# A nanobody against an Hsp20-type chaperone

The target was an Hsp20-type molecular chaperone, a member of the small heat-shock protein family, from Salinarchaeum sp. Harcht-Bsk1. The sequence used may represent one domain of it.

Target sequence: MGQPSGIDEPTAAGQPSVVVPPIDVYETADEVLIHVDTPGFEEDEIELRADEQTLLVTAVREQEPEEGRSPLLLERPTHLERVVQIPPGADVEGAKATHDDGVCTVTIPKTESRRRRTIAFQ

Starting nanobody: QVQLQESGGGLVQPGGSLRLSCSASGSSSFSVRMGWYRQALGKQRELVANISYIGLTNYIDSVKGRFTISRDNAKNMVYLQMNSLKPEDTAVYFCNAIAQSGRYGRTLEEYWGQGTQVTVSS

Backbone model:
Amino acid sequence: MGQPSGIDEPTAAGQPSVVVPPIDVYETADEVLIHVDTPGFEEDEIELRADEQTLLVTAVREQEPEEGRSPLLLERPTHLERVVQIPPGADVEGAKATHDDGVCTVTIPKTESRRRRTIAFQ
Amino acid sequence: QVQLQESGGGLVQPGGSLRLSCSASGSSSFSVRMGWYRQALGKQRELVANISYIGLTNYIDSVKGRFTISRDNAKNMVYLQMNSLKPEDTAVYFCNAIAQSGRYGRTLEEYWGQGTQVTVSS
Repeated sequence: MGQPSGIDEPTAAGQPSVVVPPIDVYETADEVLIHVDTPGFEEDEIELRADEQTLLVTAVREQEPEEGRSPLLLERPTHLERVVQIPPGADVEGAKATHDDGVCTVTIPKTESRRRRTIAFQ
Repeated sequence: QVQLQESGGGLVQPGGSLRLSCSASGSSSFSVRMGWYRQALGKQRELVANISYIGLTNYIDSVKGRFTISRDNAKNMVYLQMNSLKPEDTAVYFCNAIAQSGRYGRTLEEYWGQGTQVTVSS
């Protein structure tokens, strides 16, 4: 009995919950590319941690009470958490990230040990 | 696959304290939510508290202010500090984890421990 997308169920009045964001994963000859949907999160609200096998994406934003506004429904997430297995041969030390249009893109180069070597005759 | 092992249960007098611990072991799956459920004799299992990877907590009303859930992500541990224990807290307490698994974390799987008995009696 698994849970749907979003780890916690929303409470009445749409209180915030942790959501598992959608991702795309691509592989090229030289890189692994991971796109993570982070709509409404600023770059400084997103944390990316990786080891040799996994990428962990977490994001937290505040939902501020404002004068003159009474919330009636709040469904937009304030917390995101997603783990992604990284294909073997990725060099996480060289990983880079950008954030644009609500999408966090993580680019992980492949290690040089995966490259073909030319064997020369003497 | 994740294996959960609880500890810290026992017999305690009303007003006493216990700390439950749960270790998660197994493959490199990430537990995005961990928590405690309890089942008193003749009753249905009920949520007590849960905590997300980034520390967002939920408690049932009857334990708010008395119980504190926490987690140590580096050790894959979750704890339940139970203070001001009452006879109605007597139950078998089960560790629960919701983990992202499968390629790229697409699958949510639920895991349960074997349970630890907490008995509060005068």

The site comprised two target strands, roughly T54 to V60 and H79 to Q85, and loop residues near the N-terminus. Both chains are numbered sequentially, without an antibody numbering scheme. All structures and outcomes here came from computational prediction, and no binding was measured. Each candidate was made from, and compared with, the best design so far, called the working design.

## CDR3 and CDR1 along the target strand

The first candidate carried Q100->Y + G105->F in CDR3. Q100 had hydrogen-bonded to the backbone of target E81 and V83 and rested against R82 and V83, which G105 only grazed. The pair was predicted to bind worse. No reliable pose emerged, but tyrosine cannot reproduce a glutamine amide's hydrogen bonding, which may have mattered.

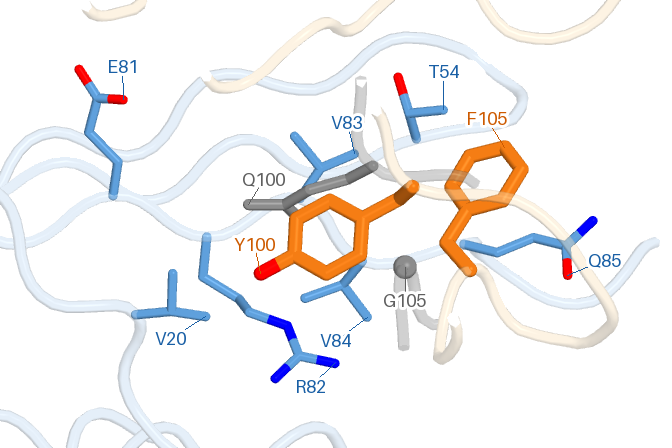
Q100->Y + G105->F near target E81, R82 and V83, with old side chains gray, new ones orange and target residues blue. Only one of the repeated predictions is pictured each time, with dashes for its possible hydrogen bonds; the discussion ignores those that don't recur across predictions.

S28->Y + Y104->L altered a CDR1 serine bonded to target Q53 and a CDR3 tyrosine that lay against target V25 and P87, with a backbone hydrogen bond to R82. This candidate scored far below the starting design. Its placement was uncertain, leaving either the added bulk or the lost ring as a possible cause.

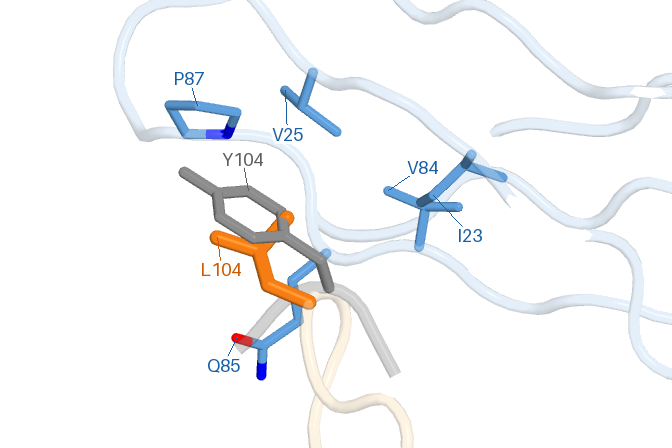
Y104->L, laid onto the earlier pose, near target V25 and P87.

V32->L + R106->A involved two marginal contacts, CDR1 V32 with target E81 and CDR3 R106 with target R82. The candidate was predicted to bind better and became the working design. L32 now also brushed target V20, and binder L56 met target P16. A longer hydrophobic side chain, or removal of a positive charge near R82, could have helped.

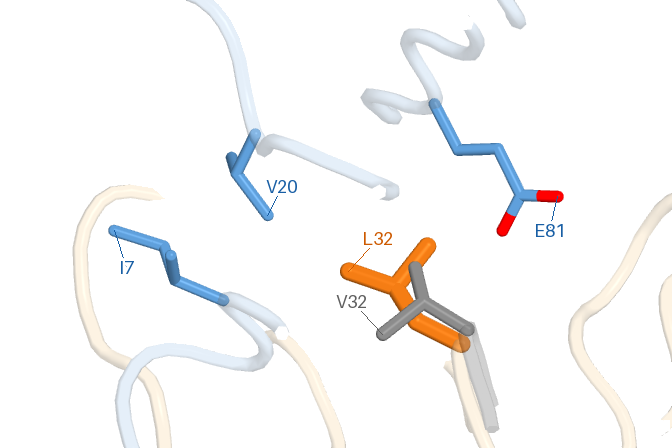
V32->L beside target I7, V20 and E81.

G102->D + G105->E put acids in CDR3, where G102 had skimmed target Q85 and the G105 backbone bonded to target R82. Predicted binding was far worse, and no dependable pose was found. The carboxylates may have been costly to bury beside the hydrophobic target V83.

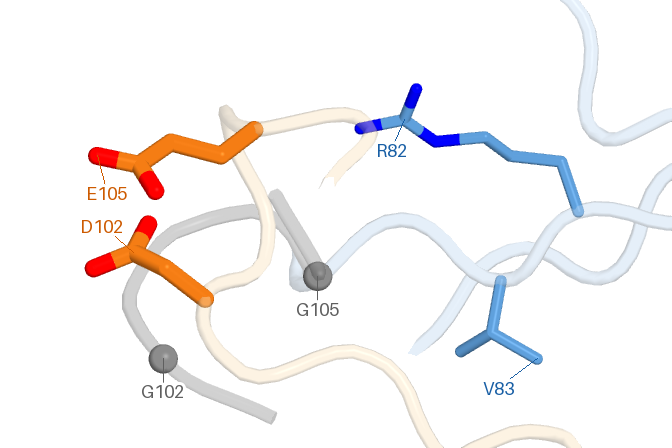
G102->D + G105->E, laid onto the earlier pose, near target R82 and V83.

Next came S28->N + I98->L + G105->F. By then S28 had no steady partner, I98 barely reached target G6, and G105 made its backbone bond to target R82. This candidate scored above the working design and replaced it.

In a shifted pose, N28 hydrogen-bonded to target Q85, L98 packed on target G6, and F105 covered target V83 and Q85. Binder L32 settled on target V20 and the Y104 backbone bonded to Q85, although S52 and I54 lost contacts with target E81 and Y104 left V25. Greater nonpolar burial plausibly contributed, but no substitution was isolated. F105 had also appeared in the first candidate, so its context evidently mattered.

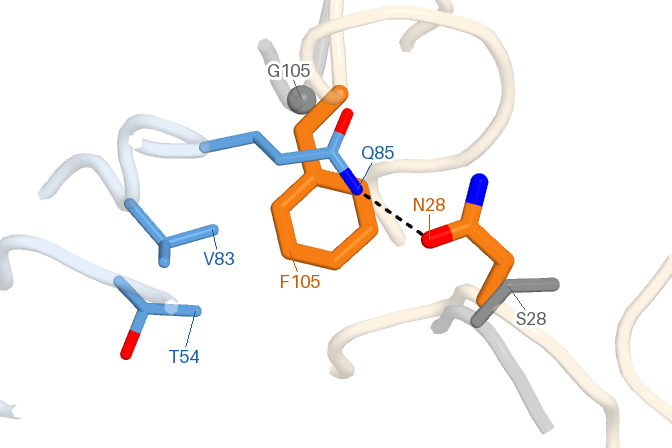
G105->F + S28->N near target T54, V83 and Q85.

## CDR2 and the surface around target E81

I54->G + L56->Q + L98->I changed binder residues that had packed, respectively, on target T58, on P16 and H79, and on G6. The result was predicted to bind far worse. The pose moved: G54 made a backbone bond to target E81, Q56 packed against and bonded to H79, and I98 lost steady contact. Polar bonds apparently did not repay the lost hydrophobic packing.

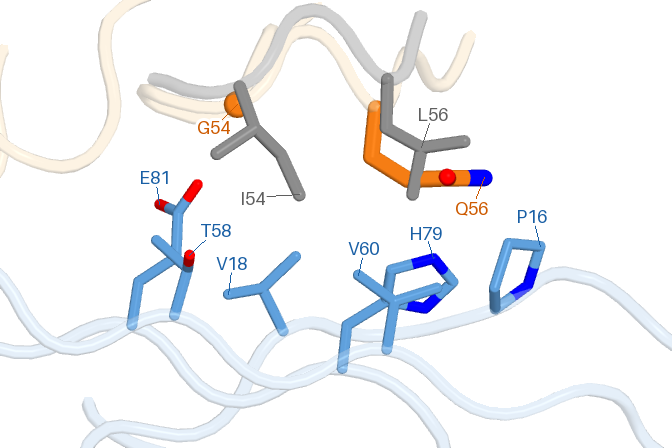
I54->G + L56->Q near target P16, T58, H79 and E81.

In Y53->F + L98->I, the tyrosine had rested on target L56 and bonded through its backbone to target E81, while L98 had touched target G6. Although both substitutions were conservative, the candidate scored far below the working design. The shifted pose kept the backbone bond and restored the bond from binder S52 to E81, but lost both packing contacts, suggesting that precise fit mattered.

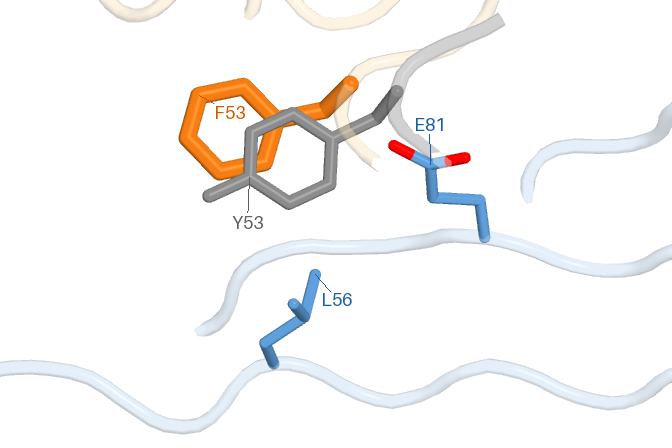
Y53->F beside target L56 and E81.

Y53->N + Q100->M removed the same ring, along with the glutamine that lay on target V83 and bonded to its backbone. Far worse binding was predicted. As the binder shifted, N53 kept the bond to target E81 but not the packing on target L56. M100 touched target V20, R82 and V83 without the hydrogen bond, and binder L32 and L56 lost packing contacts. New contacts elsewhere, from binder N58 and F105, seemingly could not compensate.

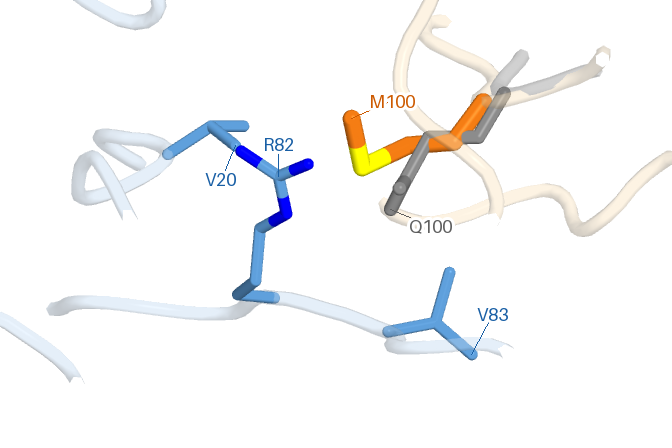
Q100->M among target V20, R82 and V83.

S52->T + L56->M + F105->Y modified a serine that grazed target V18 and E81, a leucine on target P16 and H79, and the ring over target V83 and Q85. It scored below the working design. T52 packed on V18 and H79 and bonded to E81, M56 exchanged P16 for target V60, and Y105 kept its partners. These contacts did not explain the decline.

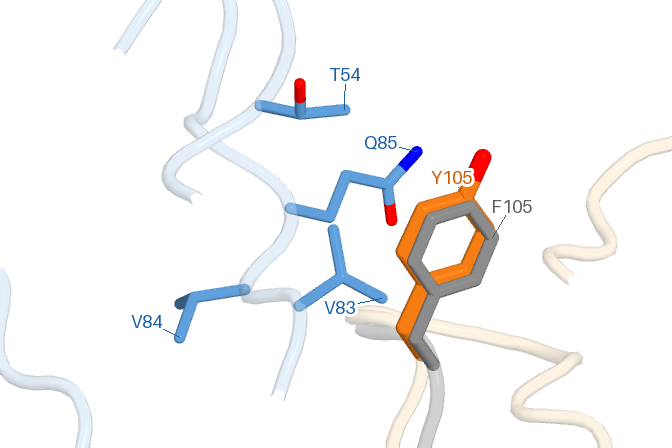
F105->Y beside target T54, V83 and Q85.

S52->H + L98->S enlarged that lightly engaged serine and shortened the leucine on target G6. This combination was predicted to bind far worse. H52 packed against and bonded to target E81, but the pose shifted, S98 made no steady contact, and binder L32 left target V20. The losses toward the target's N-terminus probably outweighed the gain.

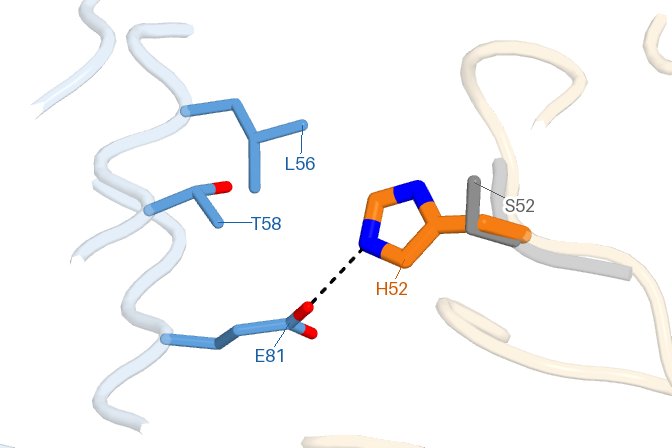
S52->H near target L56, T58 and E81, with the old binder laid onto the new pose.

## Packing across the strands and the N-terminal loops

With L32->F + F105->S, a ring replaced the leucine on target V20 and E81, while another was removed from target V83 and Q85. The candidate fell far below the working design and could not be placed reliably. Crowding at binder position 32, uncovering of V83, or both could have been responsible.

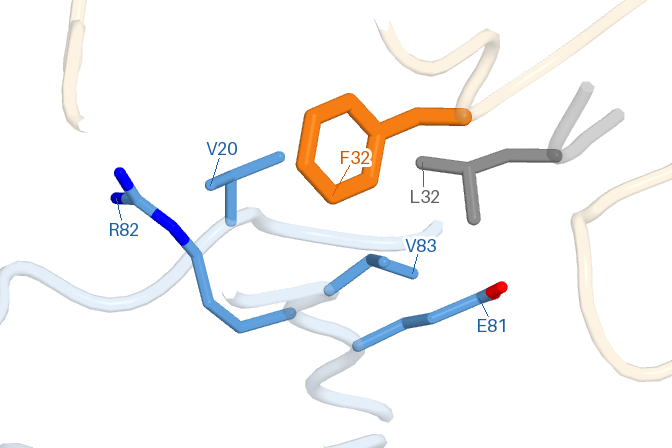
L32->F near target V20, E81, R82 and V83.

R33->P + Y53->W + L56->F spanned CDR1 and CDR2. R33 had formed a salt bridge with target D8 and bonded to the G6 backbone. Y53 had engaged target L56 and E81, and binder L56 had met target P16 and H79. Predicted binding was far worse. In a shifted pose, P33 had no steady partner, W53 kept the tyrosine's contacts, and F56 retained only H79. Binder L32 and L98 gained packing, so the missing salt bridge was a reasonable, though unproven, explanation.

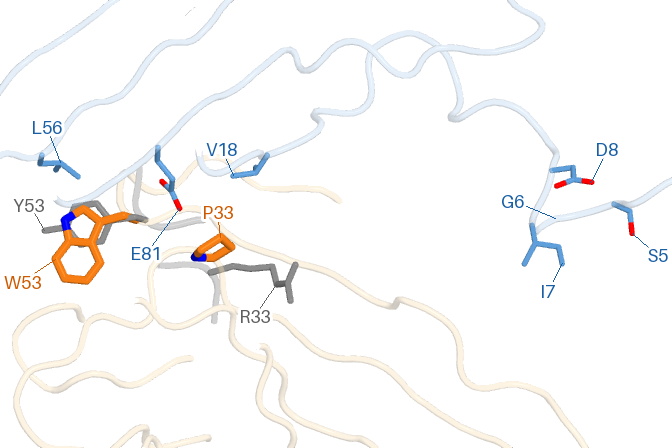
R33->P + Y53->W near target G6, D8, L56 and E81.

L56->G + Y104->Q removed the leucine on target P16 and H79 and replaced the tyrosine that packed on target P87 and bonded through its backbone to Q85. This candidate scored far below the working design. No trustworthy pose remained, perhaps because packing had been stripped from both ends of the site.

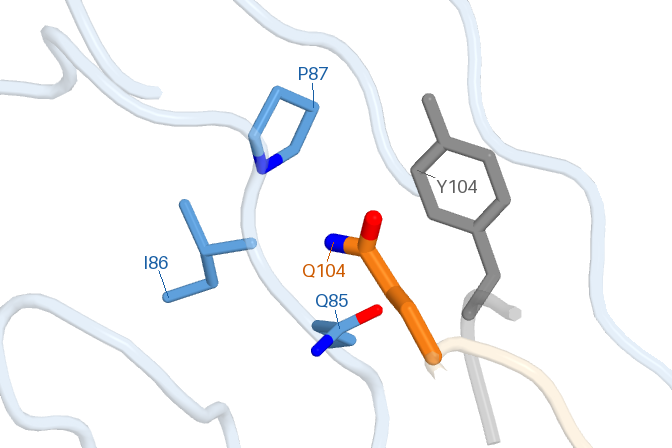
Y104->Q, laid onto the earlier pose, near target Q85, I86 and P87.

S52->K + L98->Q returned to the serine near target V18 and E81 and the leucine on target G6. The pair was predicted to bind worse. The binder shifted, K52 formed salt bridges with target D8 and E9 and packed on V18, and binder I54 met target H79. Q98, however, lost G6, as every replacement of L98 had. Exposed salt bridges may have been too weak to make up for it.

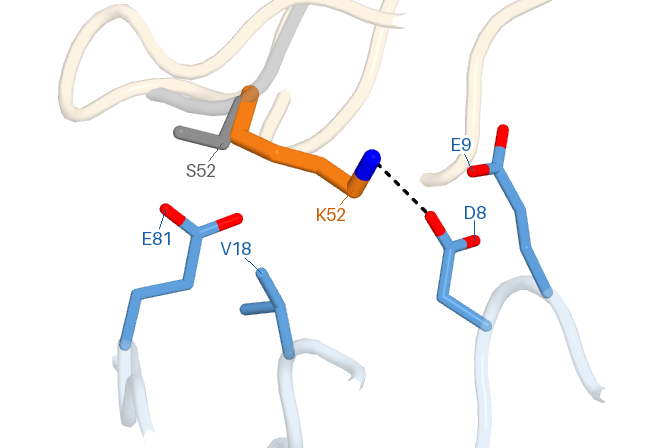
S52->K near target D8, E9, V18 and E81.

## The base of CDR3 and the tip of CDR2

L108->S + E110->D shortened two CDR3 side chains, one packed on target V20 and the other barely reaching target S5. The candidate scored above the working design and took its place. S108 only grazed V20, and D110 lay near the like-charged target D8, neither an obvious benefit. In the shifted pose, however, binder R33 packed on target V18, S52 bonded to E81, and I54 met H79, while binder L32 and L56 left V20 and P16. Any advantage probably came from this reseating.

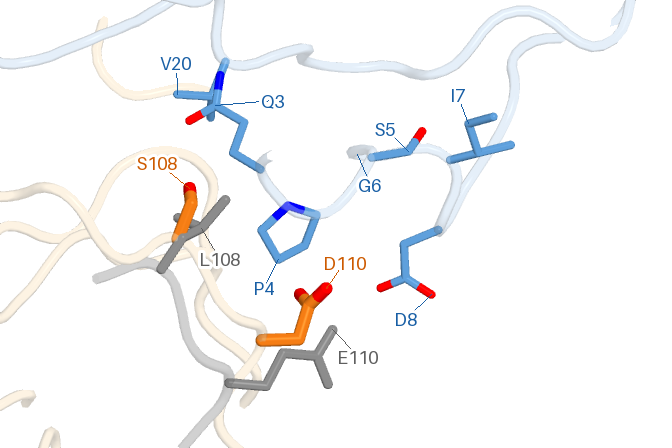
L108->S + E110->D near target S5, D8 and V20.

I54->F + Y104->E replaced an isoleucine that packed on target T58 and H79, with a backbone bond to E81, and the tyrosine whose backbone bonded to target Q85. The prediction was for far worse binding, with no credible pose. The new ring may have fitted poorly, and every candidate lacking Y104 had likewise failed to settle, though each carried a second substitution.

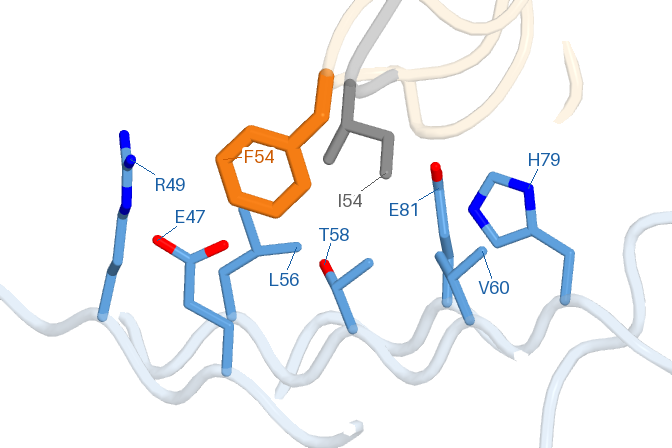
I54->F near target T58, H79 and E81.

## What the target asks of a binder

The best design carried S28->N + V32->L + I98->L + G105->F + L108->S + E110->D. It was predicted to bind far better than the starting nanobody, with moderate confidence in the modelled interface.

Final nanobody: QVQLQESGGGLVQPGGSLRLSCSASGSNSFSLRMGWYRQALGKQRELVANISYIGLTNYIDSVKGRFTISRDNAKNMVYLQMNSLKPEDTAVYFCNALAQSGRYFATSEDYWGQGTQVTVSS

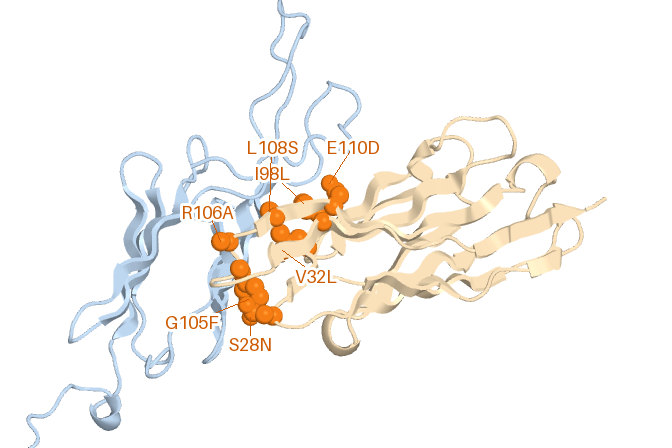
The final complex, with the target pale blue, the binder pale orange and side chains that differ from the start as orange spheres.

The predictions favored hydrogen bonds along the target strand from E81 to Q85, flanked by nonpolar packing. The backbones of binder Y53, I54, Y104 and F105 supplied such bonds, as did the small hydroxyl of S52 and the amide of Q100. In CDR2, the preferred side chains were tyrosine at 53 against target L56 and branched aliphatics at 54 and 56 over target T58, V60 and H79. Binder F30 and F105 covered target V83, L32 lay against target E81, and R33 supplied a positive charge for target D8.

The predictions also favored keeping binder Y104 and L98, although L98 was not among the main final contacts, and they accommodated short side chains at 106, 108 and 110. They disfavored candidates with acids at the tip of CDR3, glycines in place of CDR2's packing residues, or new polar contacts gained at the expense of hydrophobic ones. Because substitutions always came in groups, these preferences are firmer for combinations than for any single residue.